Fitting a nanobody to a putative quinol monooxygenase

The target was a putative quinol monooxygenase from cyanobacteria (Cyanophyceae). Its site was a mostly helical surface, with a strand and nearby loops contributing, that mixed charged, polar and nonpolar side chains.

Target sequence: MSQQSLFVFACITPKSEHFEDALSAVESIIERTRAEAGCQNFSLYQALDRSCFYLFEEWITQEALNTHYEKPYTKAIFEKYKTWLACPPEIRKMNAVKG

Starting nanobody: EVQLVESGGGLVQTGDSLRLSCAASGSTDGIVTMAWFRQAPGKQRELVARVLSTGGTYYADFAKVRFTISRDTAKQTVYLQMSSLRPEDTAVYYCAVFKDLERYWGQGTQVTVSS

In silico complex, binder last:
Amino acid sequence: MSQQSLFVFACITPKSEHFEDALSAVESIIERTRAEAGCQNFSLYQALDRSCFYLFEEWITQEALNTHYEKPYTKAIFEKYKTWLACPPEIRKMNAVKG
Amino acid sequence: EVQLVESGGGLVQTGDSLRLSCAASGSTDGIVTMAWFRQAPGKQRELVARVLSTGGTYYADFAKVRFTISRDTAKQTVYLQMSSLRPEDTAVYYCAVFKDLERYWGQGTQVTVSS
Repeated sequence: MSQQSLFVFACITPKSEHFEDALSAVESIIERTRAEAGCQNFSLYQALDRSCFYLFEEWITQEALNTHYEKPYTKAIFEKYKTWLACPPEIRKMNAVKG
Repeated sequence: EVQLVESGGGLVQTGDSLRLSCAASGSTDGIVTMAWFRQAPGKQRELVARVLSTGGTYYADFAKVRFTISRDTAKQTVYLQMSSLRPEDTAVYYCAVFKDLERYWGQGTQVTVSS
């Protein structure tokens, strides 16, 4: 059987006054994140009502995801998010049901 | 340091068009998002439109039909073409850019639409 990727769905809920800041911060790292070893997908989506935005991610292993979280640019965003978000990020790790 | 210079504001009549422009200068490498916001008297500053470095755009509902944002990356300039202007569009319009996890603001340009 093929190696199973690790999928991640994240829902980020900024305070209303910081929605654009939080969104722009993730946009600033898309290309670098996609260039990381083991990143198969890193896609950003905005809720139509601007209540939150979403990330859909695919990583070849848990270690690849852990390495992403340790990148200086990821850490810098997390620090800003402590003051920009209305609530903690909602992050769900997933496997494909069929793949 | 990023400096932002807006131009194109003024006094116009209902139904007129205006084109706002904003040039970014100084340390412009790494600008991710360029945007227009507006603030009417007694109201909170609100997003009008934004354009990402990848070309994606977003418009507030009031702007979707009547306004167009565009970006010249080589000149680091963002434009807002406003058409069919209404008195409720009267506001100070602010250019903004996002760089290095910070948002930088222009000084604003007044748009006044008389009835």

The structures and outcomes described here are all computed predictions, and none was measured in an experiment. Residues are numbered sequentially along each chain, not by an antibody scheme.

The starting nanobody met the target with all three of its binding loops, CDR1, CDR2 and CDR3, and with framework residues F37 and L47. Each variant was made from the best design so far and compared with it.

The first edit was L101->K in CDR3, where the leucine rested against the target's A25, A76, I77 and K80. It was predicted to diminish binding sharply. The model could not place the variant reliably. A lysine probably suited neither the nonpolar patch nor the positive charge of target K80.

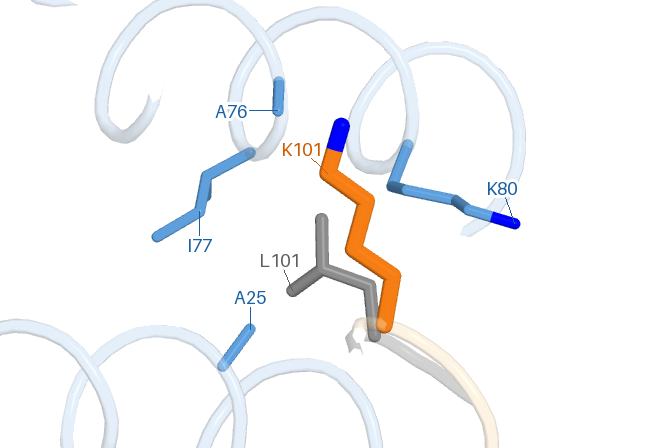
L101->K laid onto the earlier pose, with the old side chain in gray, the new one in orange, and target A25, A76, I77 and K80 in blue. Dashes in these pictures mark polar contacts in a single prediction; some don't hold up in repeat predictions, and the text doesn't count them.

Next came R50->Y with F98->D. The binder's R50, in CDR2, formed a salt bridge with target E20 and a hydrogen bond with target Q46, though it lay near the target's own R50. In CDR3, F98 touched target D21, S24, A25 and W84. The variant scored far below the starting design, with no dependable pose. Losing the salt bridge or putting an acid beside target D21 could each have been responsible.

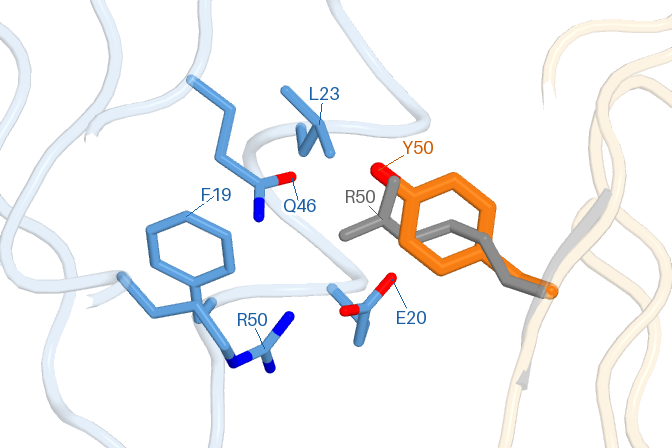
R50->Y laid onto the earlier pose, near target F19, E20, L23, Q46 and R50.

T33->W was paired with S53->T. In CDR1, T33 hydrogen-bonded to target S24, while S53 in CDR2 had no lasting contact. Computed binding went down. The tryptophan kept the bond and reached target E20, and T53 stayed free. However, the binder's F37 and R103 lost their contacts with E20, suggesting that the large ring crowded its neighbors.

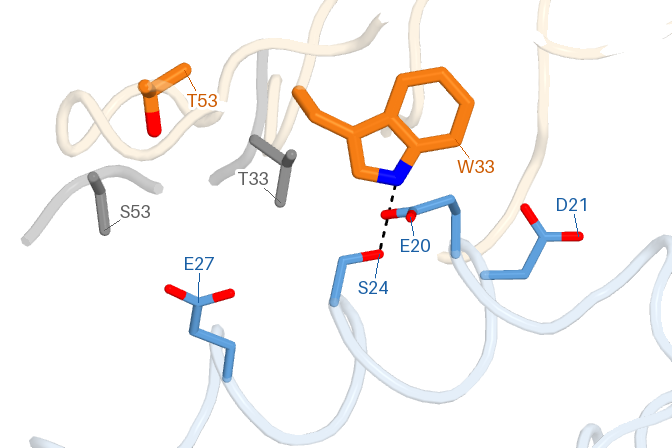
T33->W and S53->T, with target E20, D21, S24 and E27.

R50->I and L52->I changed two CDR2 residues, the arginine bonded to target E20 and Q46 and a leucine lying against target E27. The result was a large predicted loss, and the binder's placement became uncertain. Isoleucine can make neither of the arginine's polar bonds, a plausible cause, though the edit at 52 may have contributed.

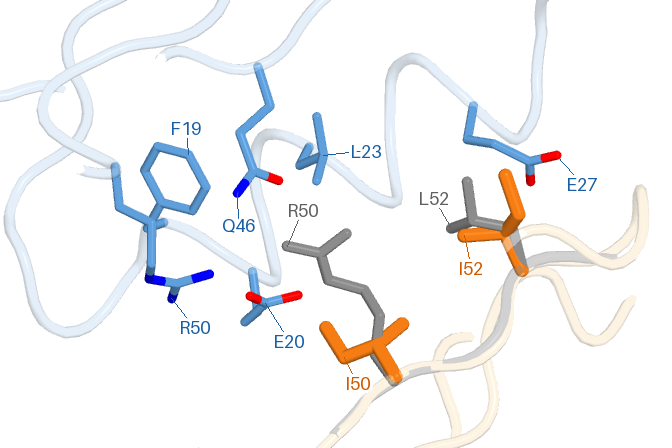
R50->I and L52->I laid onto the earlier pose, near target E20, E27, Q46 and R50.

Another variant combined S53->N, at the unengaged serine, with L101->F, at the leucine touching target A25, A76, I77 and K80. By the model, it was much less likely to bind. The phenylalanine met the same residues and N53 found no steady partner, so the contacts did not explain the drop.

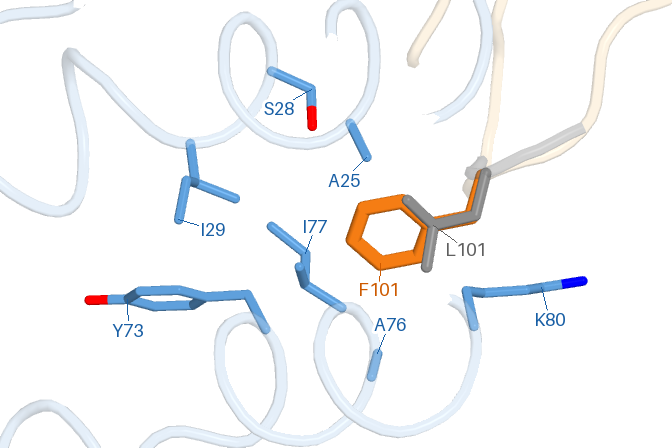
L101->F among target residues including A25, A76, I77 and K80.

T33->Y and R103->F replaced two hydrogen-bond partners of target S24. R103, in CDR3, also formed a salt bridge with target D21, lay against target E20 and bonded to its backbone. Computed binding fell steeply, and no clear pose emerged. A phenyl ring could not replace the arginine's polar bonds, and tyrosine may have been too bulky at 33.

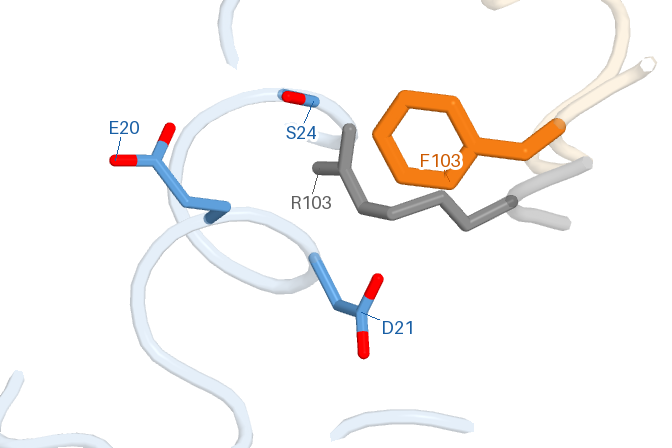
R103->F beside target E20, D21 and S24.

In CDR2, G56->S came with Y58->R. The glycine had no regular partner, while the tyrosine leaned on target Q46 and R50. This variant scored far below the starting design and could not be placed with confidence. The new arginine may have been repelled by target R50, although losing the glycine's flexibility could also have mattered.

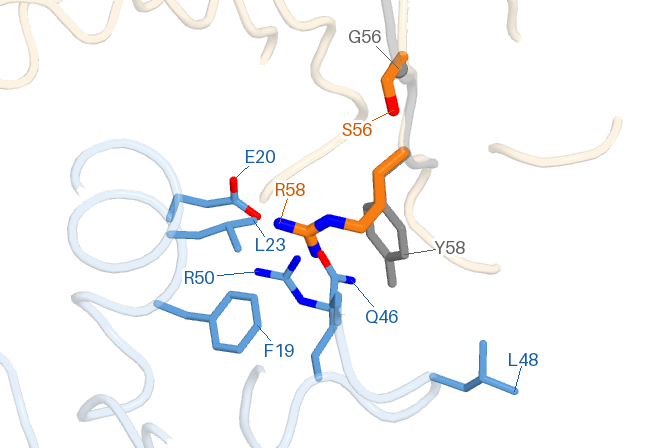
Y58->R and G56->S laid onto the earlier pose, near target Q46, L48 and R50.

F98->Y added a hydroxyl to the CDR3 ring that touched target D21, S24, A25 and W84. The edit was predicted to boost binding, and this became the best design so far. The ring now lay against target E20, D21 and S24. Elsewhere, the backbone of binder D100 gained a hydrogen bond to target S28, binder V32 moved from S28 to S24, and binder L47 moved from E20 to the target's R50. A more polar ring probably suited this polar stretch and let the binder settle differently.

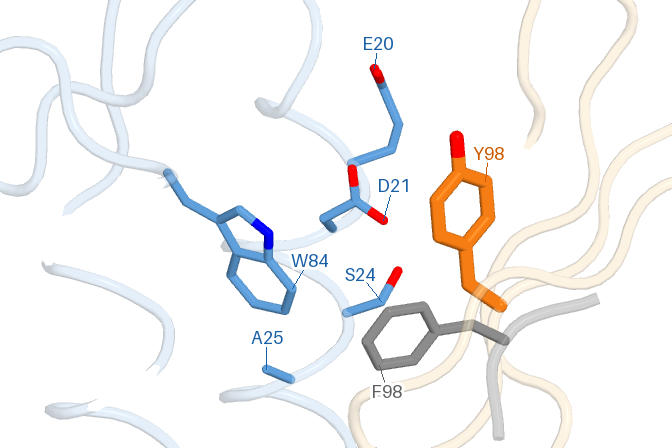
F98->Y with target E20, D21, S24, A25 and W84.

From that design, S53->P was combined with the reversal Y98->F. The serine by now hydrogen-bonded to target E27, and the tyrosine covered target E20, D21 and S24. A large predicted loss followed. The pose shifted, P53 made no steady contact, and the binder's backbone bond to target S28 disappeared. Both hydroxyls may have helped to position the binder, and proline may also have strained CDR2.

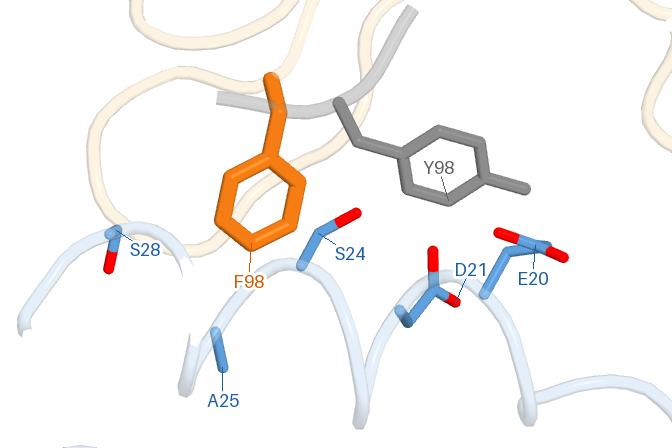
Y98->F with target E20, D21, S24, A25 and S28.

L52->T and S53->R altered a leucine that only grazed target L23 and Q46, and the serine bonded to target E27. The variant scored below the best design so far. Both new side chains merely brushed E27, while binder D100 lost its bond to target S28 and binder L101 left target I77. The arginine formed no salt bridge, so an opposite charge nearby was apparently no substitute for the serine's hydrogen bond.

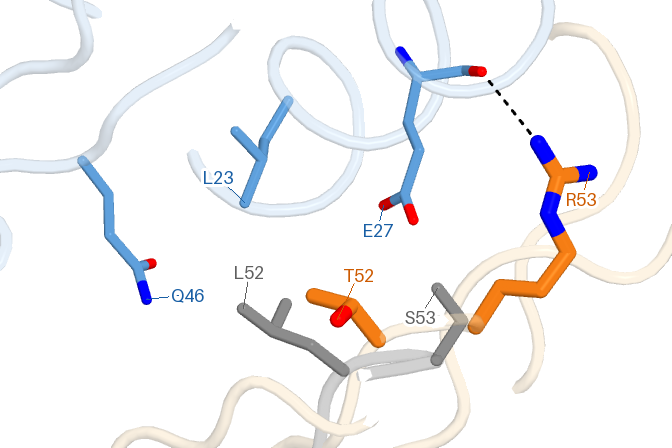
L52->T and S53->R near target L23, E27 and Q46.

R50->L and L52->D replaced the arginine that held target E20 and Q46, along with the same lightly engaged leucine. The pair was predicted to diminish binding greatly, and the pose was unresolved. Removing a positive charge and adding a negative one was probably a poor match for the target's acidic E20 and E27.

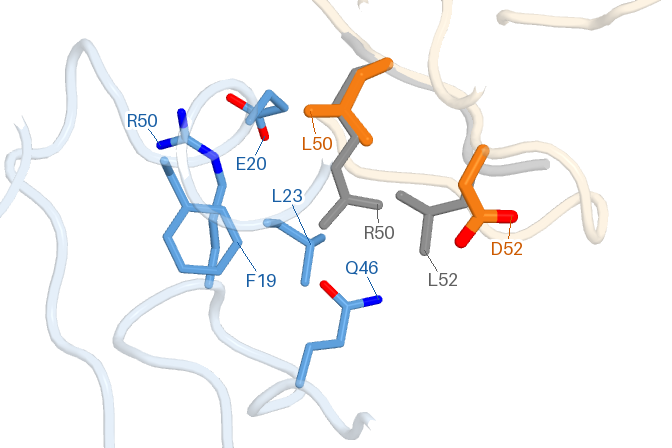
R50->L and L52->D laid onto the earlier pose, near target E20, L23, Q46 and R50.

D100->F changed a CDR3 aspartate whose only contact was its backbone hydrogen bond to target S28. Computed binding went up, and the edit was carried forward with Y98. The backbone bond survived, and the ring settled against target S28, I29, Y73 and I77. Binder T33 also gained a hydrogen bond to target E27. The likely benefit was covering a largely nonpolar patch that the aspartate had left unused.

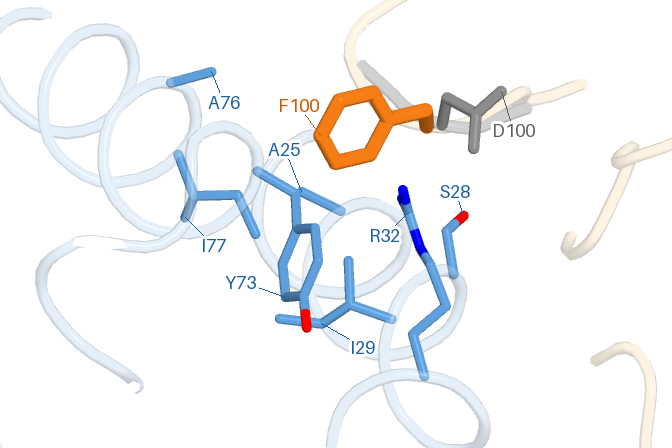
D100->F among target residues including S28, I29, Y73 and I77.

T54->R lengthened a CDR2 residue that only skimmed target E27. Predicted binding was essentially unchanged, and the edit was not kept. The arginine did form a salt bridge with target E31. At the rim of the site, that pairing may only have repaid the cost of shedding water and ordering a long side chain.

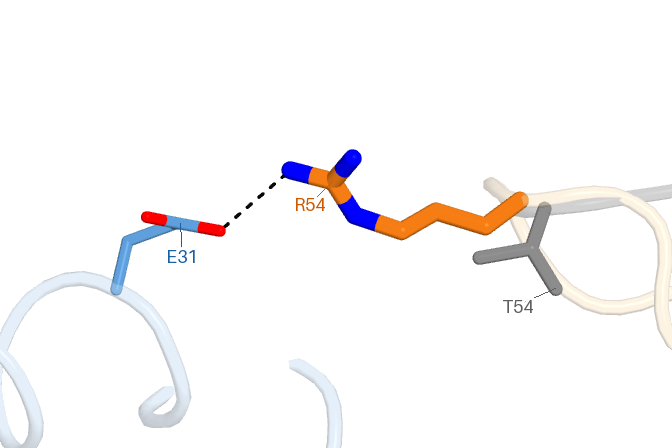
T54->R with target E31.

Y58->G removed the CDR2 ring that now rested on target D49 and R50. The model rated this variant far less likely to bind. Glycine made no steady contact, binder L47 lost touch with target R50, and target E27 lost hydrogen bonds from binder T33 and the backbone of binder S53. The tyrosine therefore seemed to brace the interface beyond its own contacts.

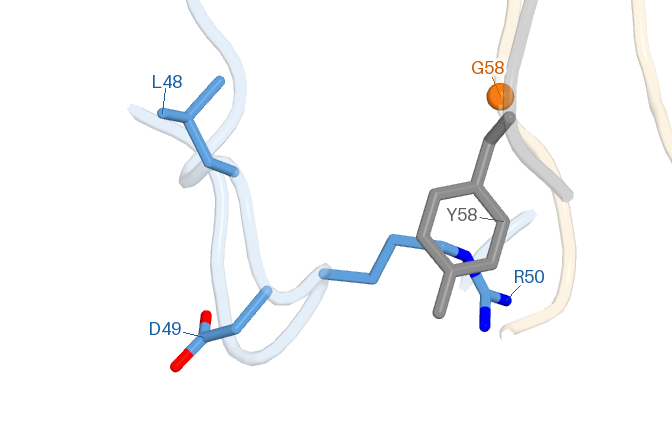
Y58->G beside target L48, D49 and R50.

R50->E reversed the charge of the arginine paired with target E20, while L52->Y enlarged the leucine lying against target E27. Computed binding dropped heavily, leaving no trustworthy pose. Repulsion between the new glutamate and E20 was a likely factor. Every replacement of binder R50 had accompanied a large predicted loss, though always alongside a second edit.

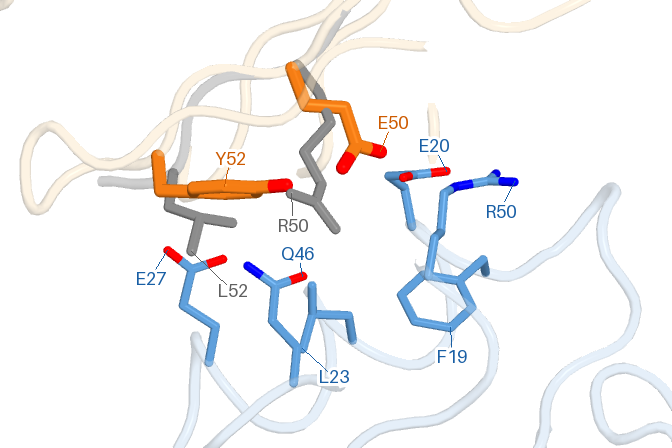
R50->E and L52->Y laid onto the earlier pose, near target E20, E27, Q46 and R50.

S53->N was then tried with Y98->G. The serine bonded to target E27 through both side chain and backbone, and the tyrosine lay across target E20, D21 and S24. The variant scored far below the best design so far, and the model found no settled placement. Glycine probably left a gap and loosened CDR3, but asparagine at 53 had also appeared in an earlier large loss.

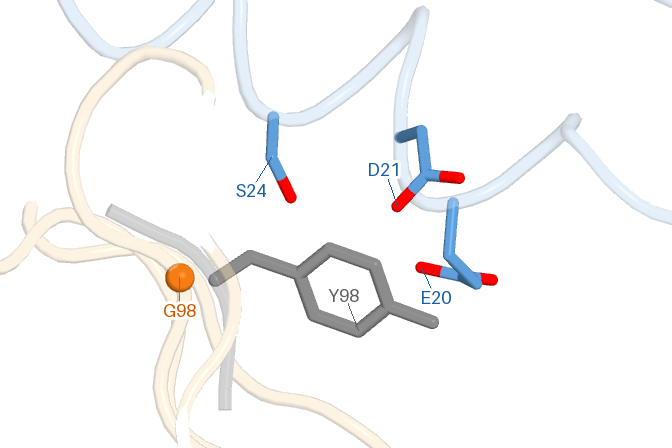
Y98->G with target E20, D21 and S24.

T33->I came with E102->T. The CDR1 threonine hydrogen-bonded to target S24 and E27. E102 in CDR3, which had begun in a salt bridge with target K80, no longer had a steady partner. The outcome was a predicted gain, and both edits were kept. I33 nestled against target E20, L23 and S24, while T102 stayed unengaged. Binder F100 added a backbone hydrogen bond to S24, and both it and binder L101 reached target A25. A medium-sized nonpolar side chain may have fitted at 33 where aromatic rings were too large, although removing a negative charge at 102 could also have helped.

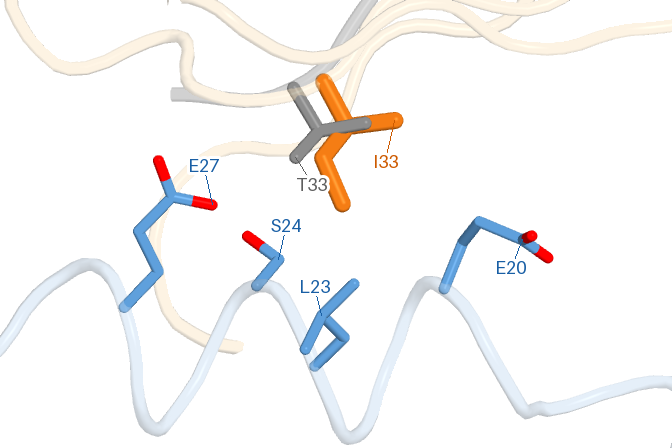
T33->I with target E20, L23, S24 and E27.

Y98->F and F100->D restored two starting residues in CDR3. Y98 touched target E20, D21 and S24, while F100 covered target A25, S28, I29, Y73 and I77 and bonded through its backbone to S24 and S28. Together the edits were predicted to diminish binding severely. The pose shifted, F98 slid from E20 toward A25, and D100 held no steady contact. This was consistent with undoing two edits that had each brought a predicted gain alone.

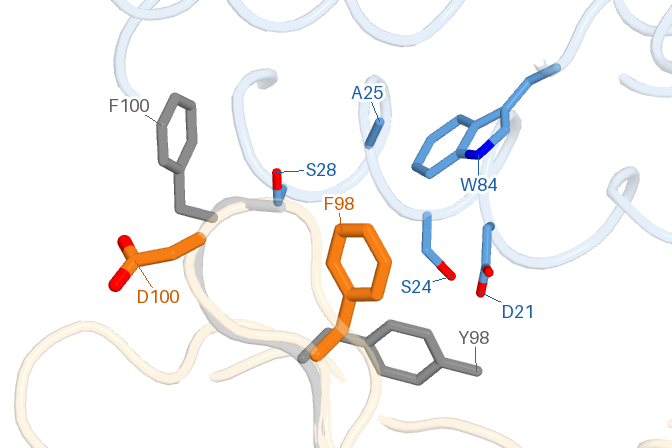
F100->D and Y98->F, with the old binder laid onto the new pose, near target D21, S24, A25, S28 and W84.

The best design overall carried T33->I, F98->Y, D100->F and E102->T. It scored far above the starting nanobody, and its interface was predicted with confidence.

Final sequence: EVQLVESGGGLVQTGDSLRLSCAASGSTDGIVIMAWFRQAPGKQRELVARVLSTGGTYYADFAKVRFTISRDTAKQTVYLQMSSLRPEDTAVYYCAVYKFLTRYWGQGTQVTVSS

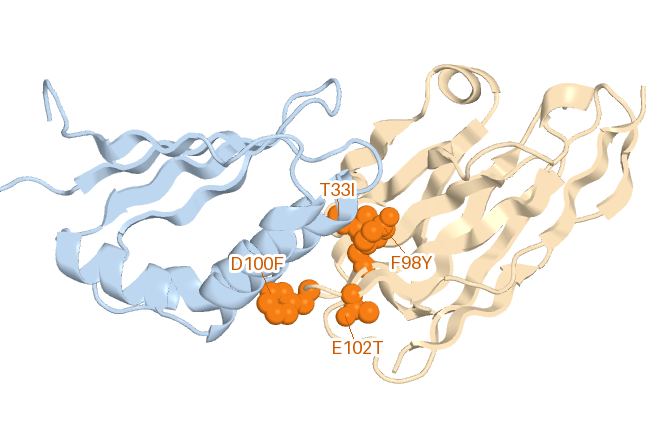
The whole final complex, with the target in pale blue, the binder in pale orange and the side chains that differ from the start as orange spheres.

For this target, the predictions favored a binder that matched two kinds of surface. Against the largely nonpolar patch formed by target A25, I29, Y73, A76 and I77, they favored phenylalanine at binder position 100 and leucine at 101. Around target E20, D21 and S24, they favored tyrosine at 98, with arginines at 50 and 103 to pair with the two acids. Isoleucine at 33 fitted beside target L23, serine at 53 bonded to target E27, and tyrosine at 58 rested on target R50. The evidence was most direct at binder positions 58, 98, 100 and 101, each of which was edited alone.

The predictions went against a charge at 100 or 101 and against removing the ring at 58. With less certainty, because the edits came in pairs, they also went against replacing either arginine, removing the ring at 98, putting an aromatic residue at 33 or exchanging the serine at 53. An extra salt bridge at the rim made little difference to computed binding, whereas covering unused nonpolar surface, with the arginine salt bridges intact, raised it.